# Nanobody mutations against a Nostocales PIN domain-containing protein

Target, a PIN domain-containing protein from Nostocales: MRAVIADTGPLYAAVDVDDQYHERSQAELQRINTENLIILVPFPIYLETYNLLLYRLGTEQAISFARQCIGAVHFVNPSQERYIAAVEKAARFPDQRITLCDAVTAILSEEMKLPVWTYDYHFDLMLVQVWR

Starting nanobody, numbered sequentially along the chain: EVQLLESGGGEVQPGGSLRLSCAASGFTFSSYIMHWYRQAPGKQREWVSTISYYGDTFYAESVKGRFTISRDNAKNTLYLQMSSLRAEDTAVYYCARFKFLLEDQAVWGQGTLVTVKP

Structure prediction before any mutation:
């Protein structure tokens, strides 16, 4: 499968024209399109991105994002076992503030052997392949 | 030149059926997510249905179970089969091409009018 696992950073940046990574995320979306890559979105990342858009930009932008996802991405819903494993993965980096969203995304990347599309260095620390 | 041309609109009685078509040209149709939107007089344009790259289909709650979106990639054509039509379905129907979150990629057709008689 030719795919990337999306993190909140690039998804949020693609919507918020004032984000420091807006232009980068737009160029990366064009590259994803040109390379015919599937975008996999873990449900925790979908929820986190929606909530951040809602809080910072308001309802209209958050709903637009959510509707676009439904027709454009492949959702992945992690099992309870993967969330339990995510706690243990985060615990291996006690000096870092690794969220459970990031940790479960790293587990999915390892299990599916797919790179993560992210701007967060924590994925490099977890030795996850980052899509570049 | 990227173009989308809708057809198949017309007048219909309540409970009737229509099939809309959208002929696409000037781009690789199979690589785009395709949508139907509609705009009733005096209202904002609203989403109706979406079909993904892979043929997965999604519908607004108001049309679910009554409308069916489909695509024929060999003919570069998007379809909307409408059944059990109601007066509130009266609108100009537009097909649209989007790319996920790409701000400059939307292309709209000129629209086709559907009128459901009261």
């Amino acid at each position: 499968m030719r795919a990337v696992i999306a993190d909140t950073g690039p998804l949020y940046a693609a919507v918020d024209v004032d984000d420091q990574y807006h232009e980068r995320s737009q160029a990366e979306l064009q590259r994803i399109n040109t390379e015919n890559l599937i975008i996999l979105v873990p449900f925790p990342i979908y929820l986190e991105t929606y909530n951040l858009l809602l809080y910072r930009l308001g309802t209209e932008q958050a709903i637009s994002f959510a509707r676009q996802c439904i027709g454009a991405v492949h959702f992945v819903n992690p099992s309870q076992e993967r969330y339990i494993a995510a706690v243990e993965k985060a615990a291996r980096f006690p000096d870092q503030r690794i969220t459970l969203c990031d940790a479960v995304t790293a587990i999915l990347s390892e299990e599916m052997k797919l790179p993560v599309w992210t701007y967060d260095y924590h994925f490099d620390l977890m030795l996850v392949q980052v899509w570049r | 030149e990227v173009q989308l041309l809708e057809s198949g609109g017309g007048e219909v009685q309540p409970g009737g059926s229509l099939r809309l078509s959208c002929a696409a040209s000037g781009f690789t149709f199979s690589s785009y997510i395709m949508h139907w939107y509609r705009q009733a007089p005096g209202k904002q344009r609203e989403w109706v249905s979406t079909i993904s790259y892979y043929g997965d289909t999604f519908y607004a709650e108001s049309v679910k179970g009554r409308f069916t979106i489909s695509r024929d990639n060999a003919k570069n054509t998007l379809y909307l089969q409408m059944s059990s039509l109601r007066a509130e379905d009266t609108a100009v129907y537009y097909c649209a091409r989007f790319k996920f979150l790409l701000e400059d990629q939307a292309v709209w057709g000129q629209g086709t009018l559907v009128t459901v008689k009261p």

All structures and binding effects were predicted by computation, and none was measured.

## L101Q

Replacing L101 in the binder's CDR3 with glutamine lowered predicted affinity. Neither the start nor the mutant could be placed reliably on the target, so contacts offered no explanation. The starting sequence remained the working design.

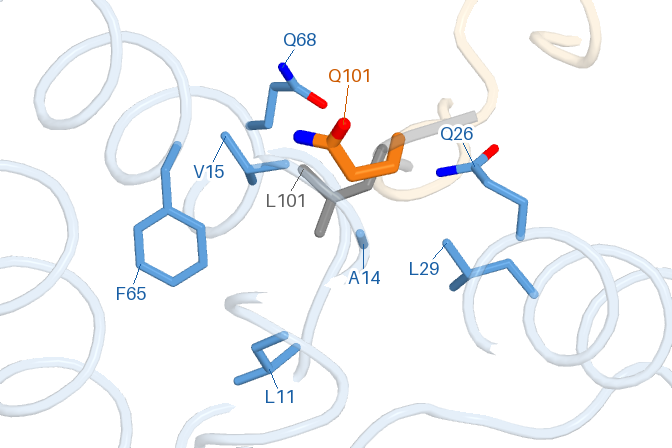
L101Q, with the old side chain gray, the new one orange and target residues, including A14, V15 and F65, blue. The close-ups each come from a single predicted structure, whose polar contacts are dashed; the text follows the consensus of the predictions, so the two can differ.

## I33P

I33P, in CDR1, was predicted to improve binding and entered the working design. The nanobody now adopted a well-defined position, with P33 resting against target G71 and A72. Proline's compact ring may fit these small loop residues better than branched isoleucine, or it may stiffen CDR1 in a useful shape.

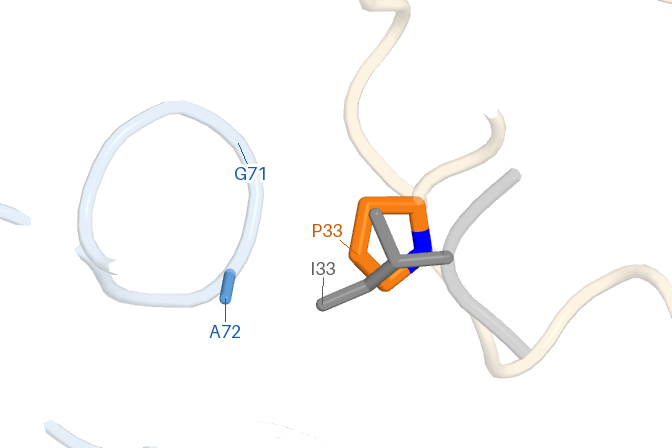
I33P beside target G71 and A72.

## L101Q with P33 present

Predicted binding was reduced when L101Q was made in the new working design. The leucine had nestled against target A14, V15, F65 and Q68, with backbone hydrogen bonds to Q26 and Q68. With glutamine the binding mode became uncertain, probably because a polar amide suited this largely nonpolar helical patch poorly.

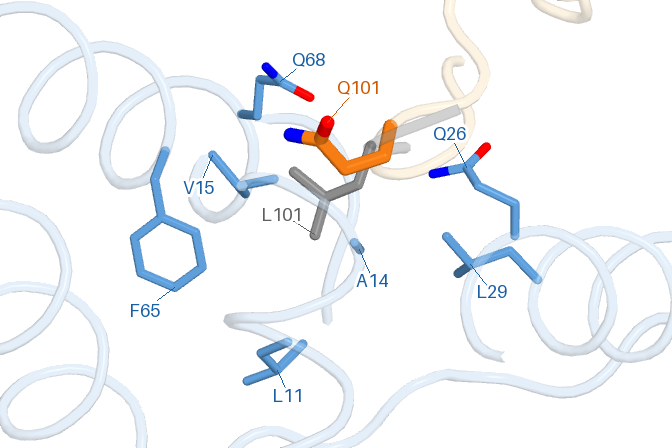
L101Q among target A14, V15, Q26, F65 and Q68.

## Y32H

The CDR1 mutation Y32H left predicted binding essentially unchanged and was not kept. Tyrosine had hydrogen-bonded to target N33, which histidine only grazed, while binder L101 gained contact with target L11. The hydrogen bond may have mattered little, or the new contact may have offset its loss.

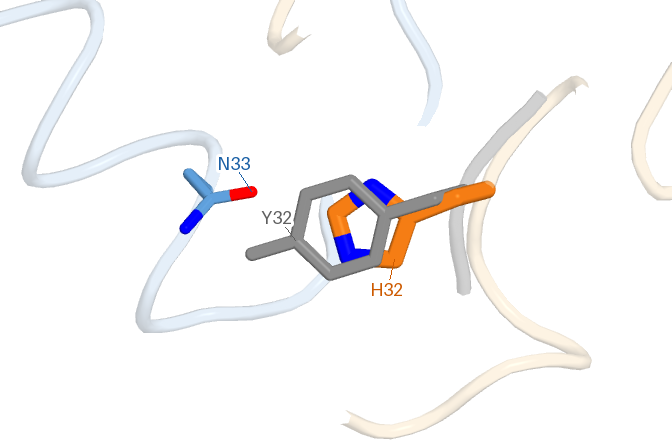
Y32H next to target N33.

## F98Y, D104P and Q105E

Together, the CDR3 mutations F98Y, D104P and Q105E gave much higher predicted affinity, and all were carried forward. None of the original residues had engaged the target consistently. Now Y98 lay against target R67 and Q68, P104 brushed target S64, and E105 still had no lasting partner.

Elsewhere, binder F100 gained target L29, binder L101 lost its packing against target Q68, and binder E103 lost its hydrogen bond and packing with target H22. The tyrosine's contacts or a loop stiffened by proline could have helped, but this mutant did not separate their effects.

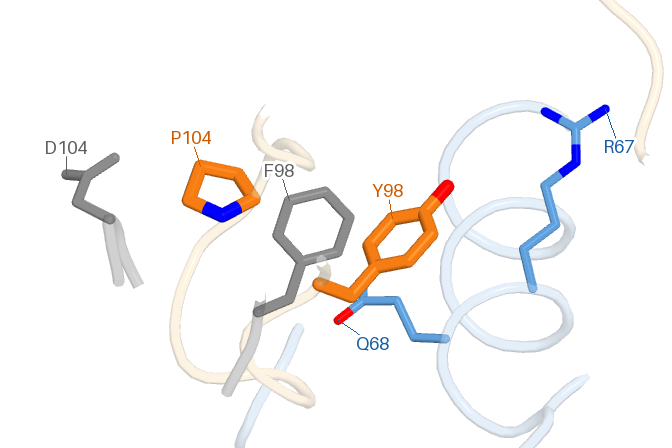
F98Y and D104P with target R67 and Q68.

## F58Y

F58Y, in CDR2, made no appreciable difference to predicted affinity, so F58 stayed. Both rings leaned on target I70, suggesting that the added hydroxyl contributed little to this hydrophobic contact.

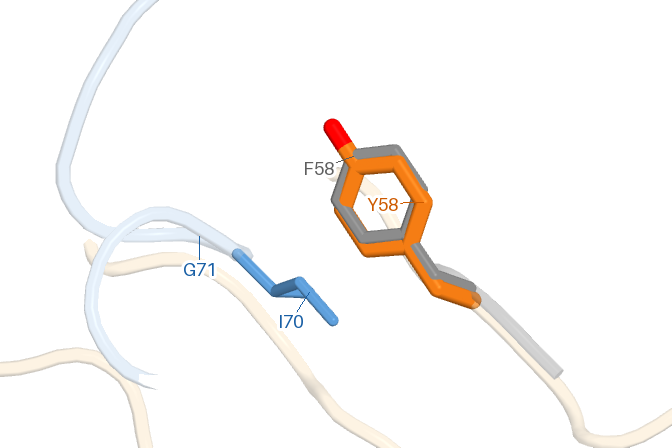
F58Y near target I70 and G71.

## T50I

T50I, also in CDR2, was predicted to impair binding severely. Threonine had contacted target I70, and isoleucine reached both I70 and G71. Binder L101 regained packing against target Q68, but binder F100 lost target L29. The extra bulk may have shifted the nanobody enough to unsettle CDR3, outweighing the added contacts.

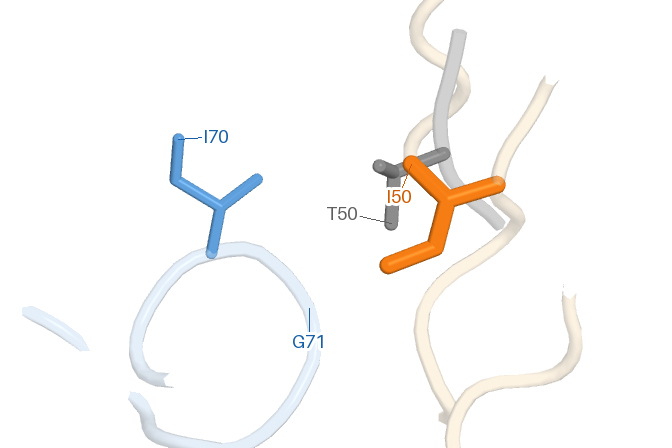
T50I beside target I70 and G71.

## Y98T

Predicted affinity fell with Y98T in CDR3. Tyrosine had rested on target R67 and Q68, whereas threonine made no persistent contact. Binder W47, Y53 and F100 also parted from target I70, A72 and L29, respectively. The large ring therefore seemed to support the interface beyond its immediate neighbours.

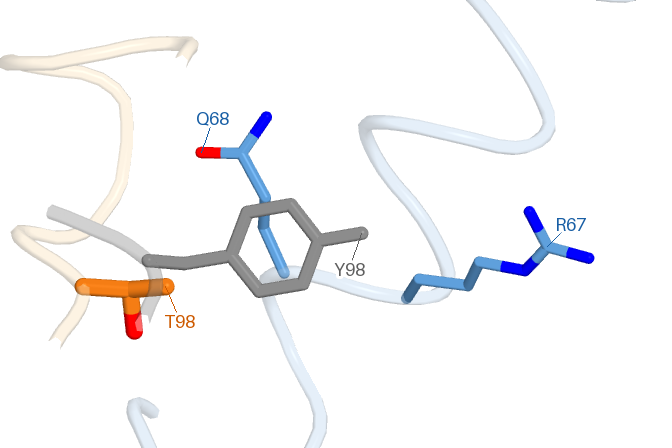
Y98T with target R67 and Q68.

## Y53K

Predicted binding improved with the CDR2 mutation Y53K, and this mutant became the working design. Tyrosine had sat against target A72, while lysine only skimmed target N36. Binder F58 gained target G71, and binder Y54 lost a hydrogen bond to the backbone of target V73. Flexible lysine may have let CDR2 settle more comfortably, though the contacts did not clearly explain the gain.

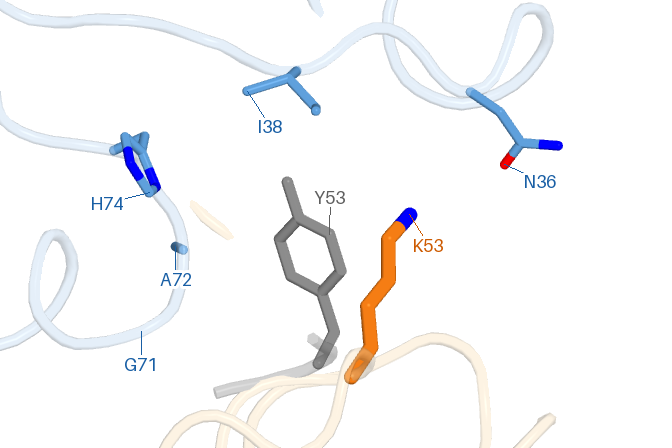
Y53K near target N36, I38, G71, A72 and H74.

## L101I

L101I in CDR3 sharply lowered predicted affinity. In the working design, leucine fitted among target L11, A14, V15 and F65 and made backbone hydrogen bonds to Q26 and Q68. The mutant had no dependable placement. Because isoleucine is just as large and also nonpolar, its branch next to the backbone was the likely problem.

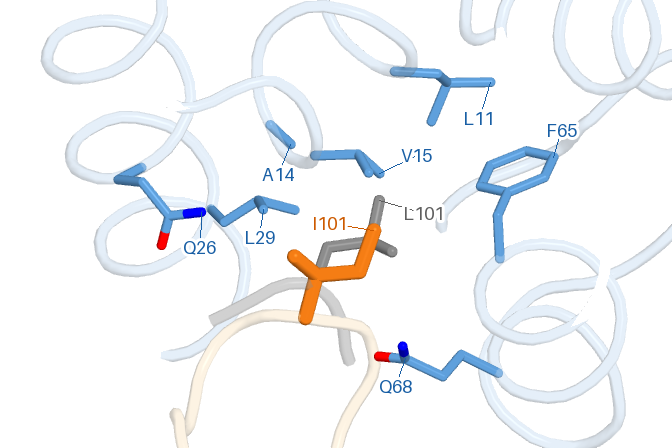
L101I among target L11, A14, V15 and F65.

## L101W

Predicted binding was greatly reduced by L101W. Leucine's fit against the target helices gave way to an uncertain arrangement of the whole complex. Tryptophan was probably too large for the space, a further sign that hydrophobicity alone was insufficient here.

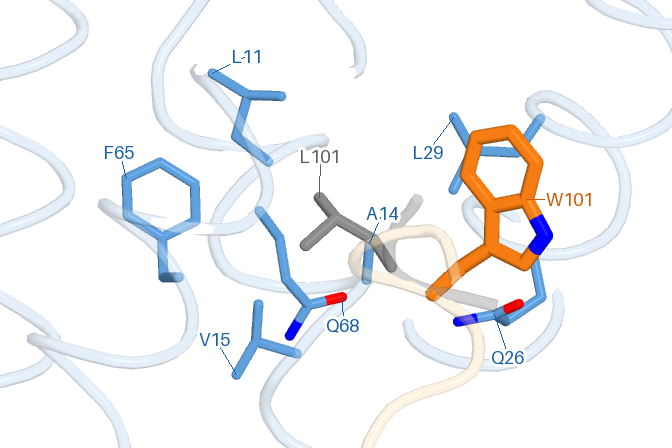
L101W with target L11, A14, V15 and F65.

## F58Q, F100L and L101Q

Combining F58Q in CDR2 with F100L and L101Q in CDR3 produced far lower predicted affinity. Binder F58 had covered target I70 and G71, and binder F100 had lodged among target L29, I39, Q68, C69, A72 and V73, beside the patch held by binder L101. The mutant could not be positioned with confidence, plausibly because so much nonpolar surface was removed. L101Q had been harmful alone in earlier designs, but the effects of the other mutations remained unresolved.

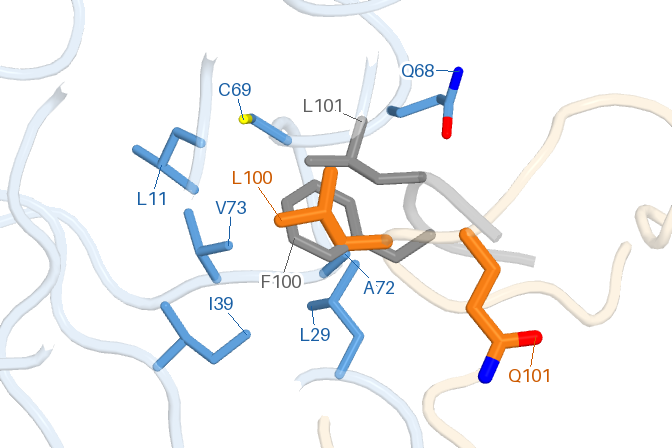
F100L and L101Q with target residues including L11, L29, I39, C69 and V73.

## E103T

E103T, in CDR3, was predicted to weaken binding greatly. Glutamate had made only glancing contact with target Q68, yet threonine left the complex poorly defined. That slight contact did not account for so large a loss.

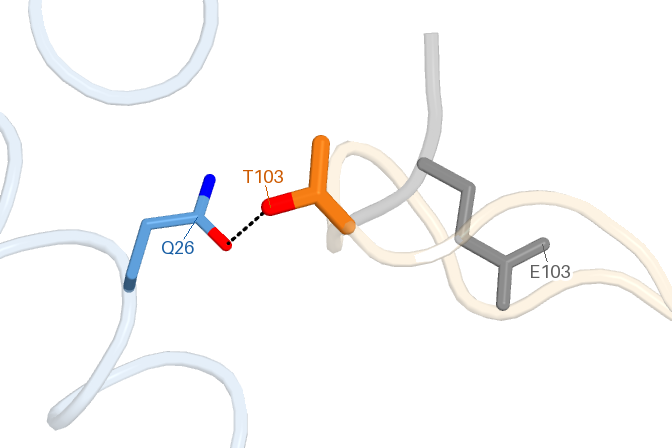
E103T near target Q26.

## E103G

With E103G, predicted affinity was much lower. A marginal contact with target Q68 was exchanged for one with Q26, and the binder's framework residue Y37 lost target R67. Since both threonine and glycine fared badly, glutamate's charge or its influence on CDR3 shape may have mattered more than its direct contacts.

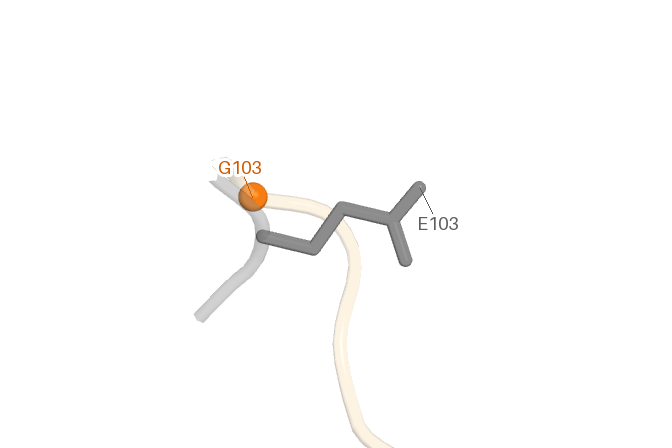
E103G, with no target residue close enough to be drawn.

## H35Y

H35Y in CDR1 strongly reduced predicted binding. Histidine had lightly touched target R67 and I70, while tyrosine hydrogen-bonded to the backbone of target Q68 and I70. The new bonds may not have repaid the cost of accommodating a larger ring and stripping water from its hydroxyl.

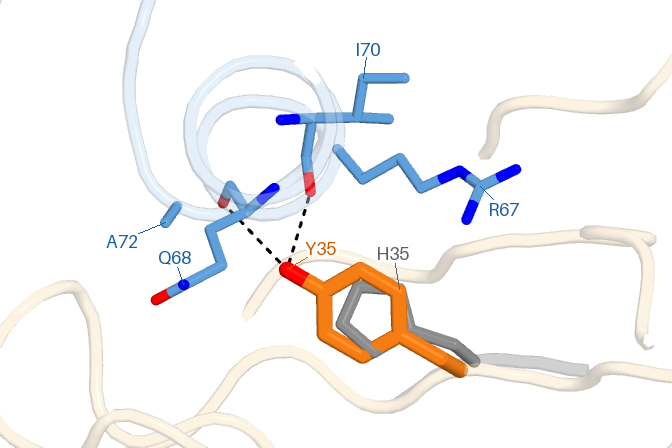
H35Y beside target R67, Q68, I70 and A72.

## Y98H

The CDR3 mutation Y98H caused a large drop in predicted affinity. Histidine preserved tyrosine's packing against target Q68 and added a hydrogen bond to it, but binder Y37 lost target R67. The smaller, more polar ring perhaps supported the surrounding interface less well.

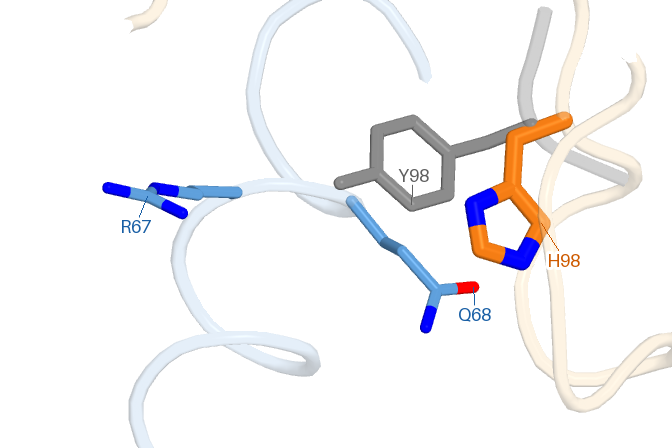
Y98H next to target R67 and Q68.

## Y98T with K53 present

Repeated in the working design containing K53, Y98T was predicted to impair binding severely. Tyrosine's contact with target Q68 disappeared without a stable replacement. Binder Y37, W47 and F100 also lost target R67, I70 and L29, respectively, again suggesting that a short side chain could not brace this region.

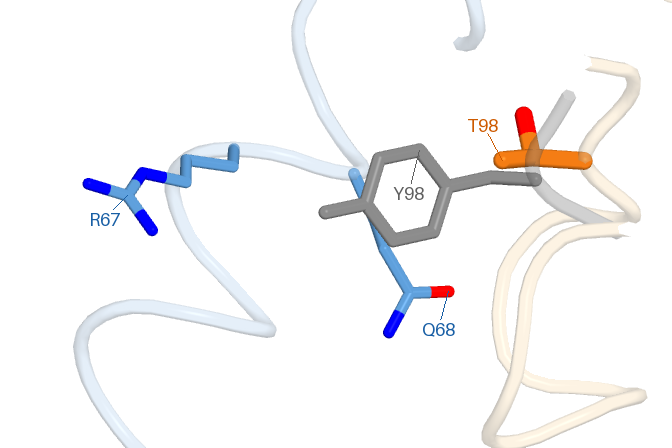
Y98T beside target R67 and Q68.

## Final design

The best design carried I33P, Y53K, F98Y, D104P and Q105E. Its interface was confidently modelled, and its predicted affinity was far higher than that of the start.

Final sequence: EVQLLESGGGEVQPGGSLRLSCAASGFTFSSYPMHWYRQAPGKQREWVSTISKYGDTFYAESVKGRFTISRDNAKNTLYLQMSSLRAEDTAVYYCARYKFLLEPEAVWGQGTLVTVKP

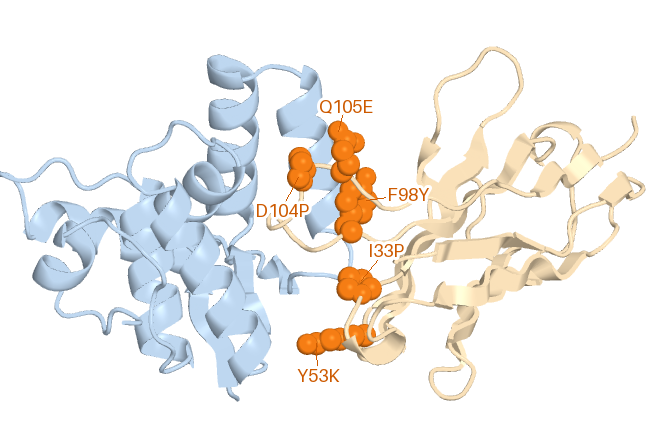
The final complex, with the target pale blue, the binder pale orange and side chains that differ from the start as orange spheres.

## What this target wanted from a binder

The predictions favored a hydrophobic CDR3 tip of a particular shape. Binder F100 lay between the target's helices, strand residue I39 and loop residues A72 and V73. Binder L101 fitted against target L11, A14, V15 and F65, and binder L102 met target Q26, L29 and Q30. Only position 101 of this tip was varied alone, and leucine outperformed polar, beta-branched and bulkier replacements. Nearby, tyrosine was preferred at binder position 98, against target Q68, and glutamate at 103 despite its scant contact. P104 and E105 were favored only as part of a combination.

Along the target's I70–A72 loop, the predictions favored compact side chains at binder positions 33 and 50, namely proline and threonine, with either phenylalanine or tyrosine at 58. Lysine was preferred to tyrosine at 53. Binder Y37, W47, S52 and Y54, which were never varied, completed the interface against target R67, I70, G71 and I38, respectively.

The predictions argued against adding bulk at binder positions 35 and 50, shrinking Y98, or replacing L101 or E103. An extra hydrogen bond or contact did not by itself signal higher predicted affinity, and the fit of the whole interface appeared to matter more.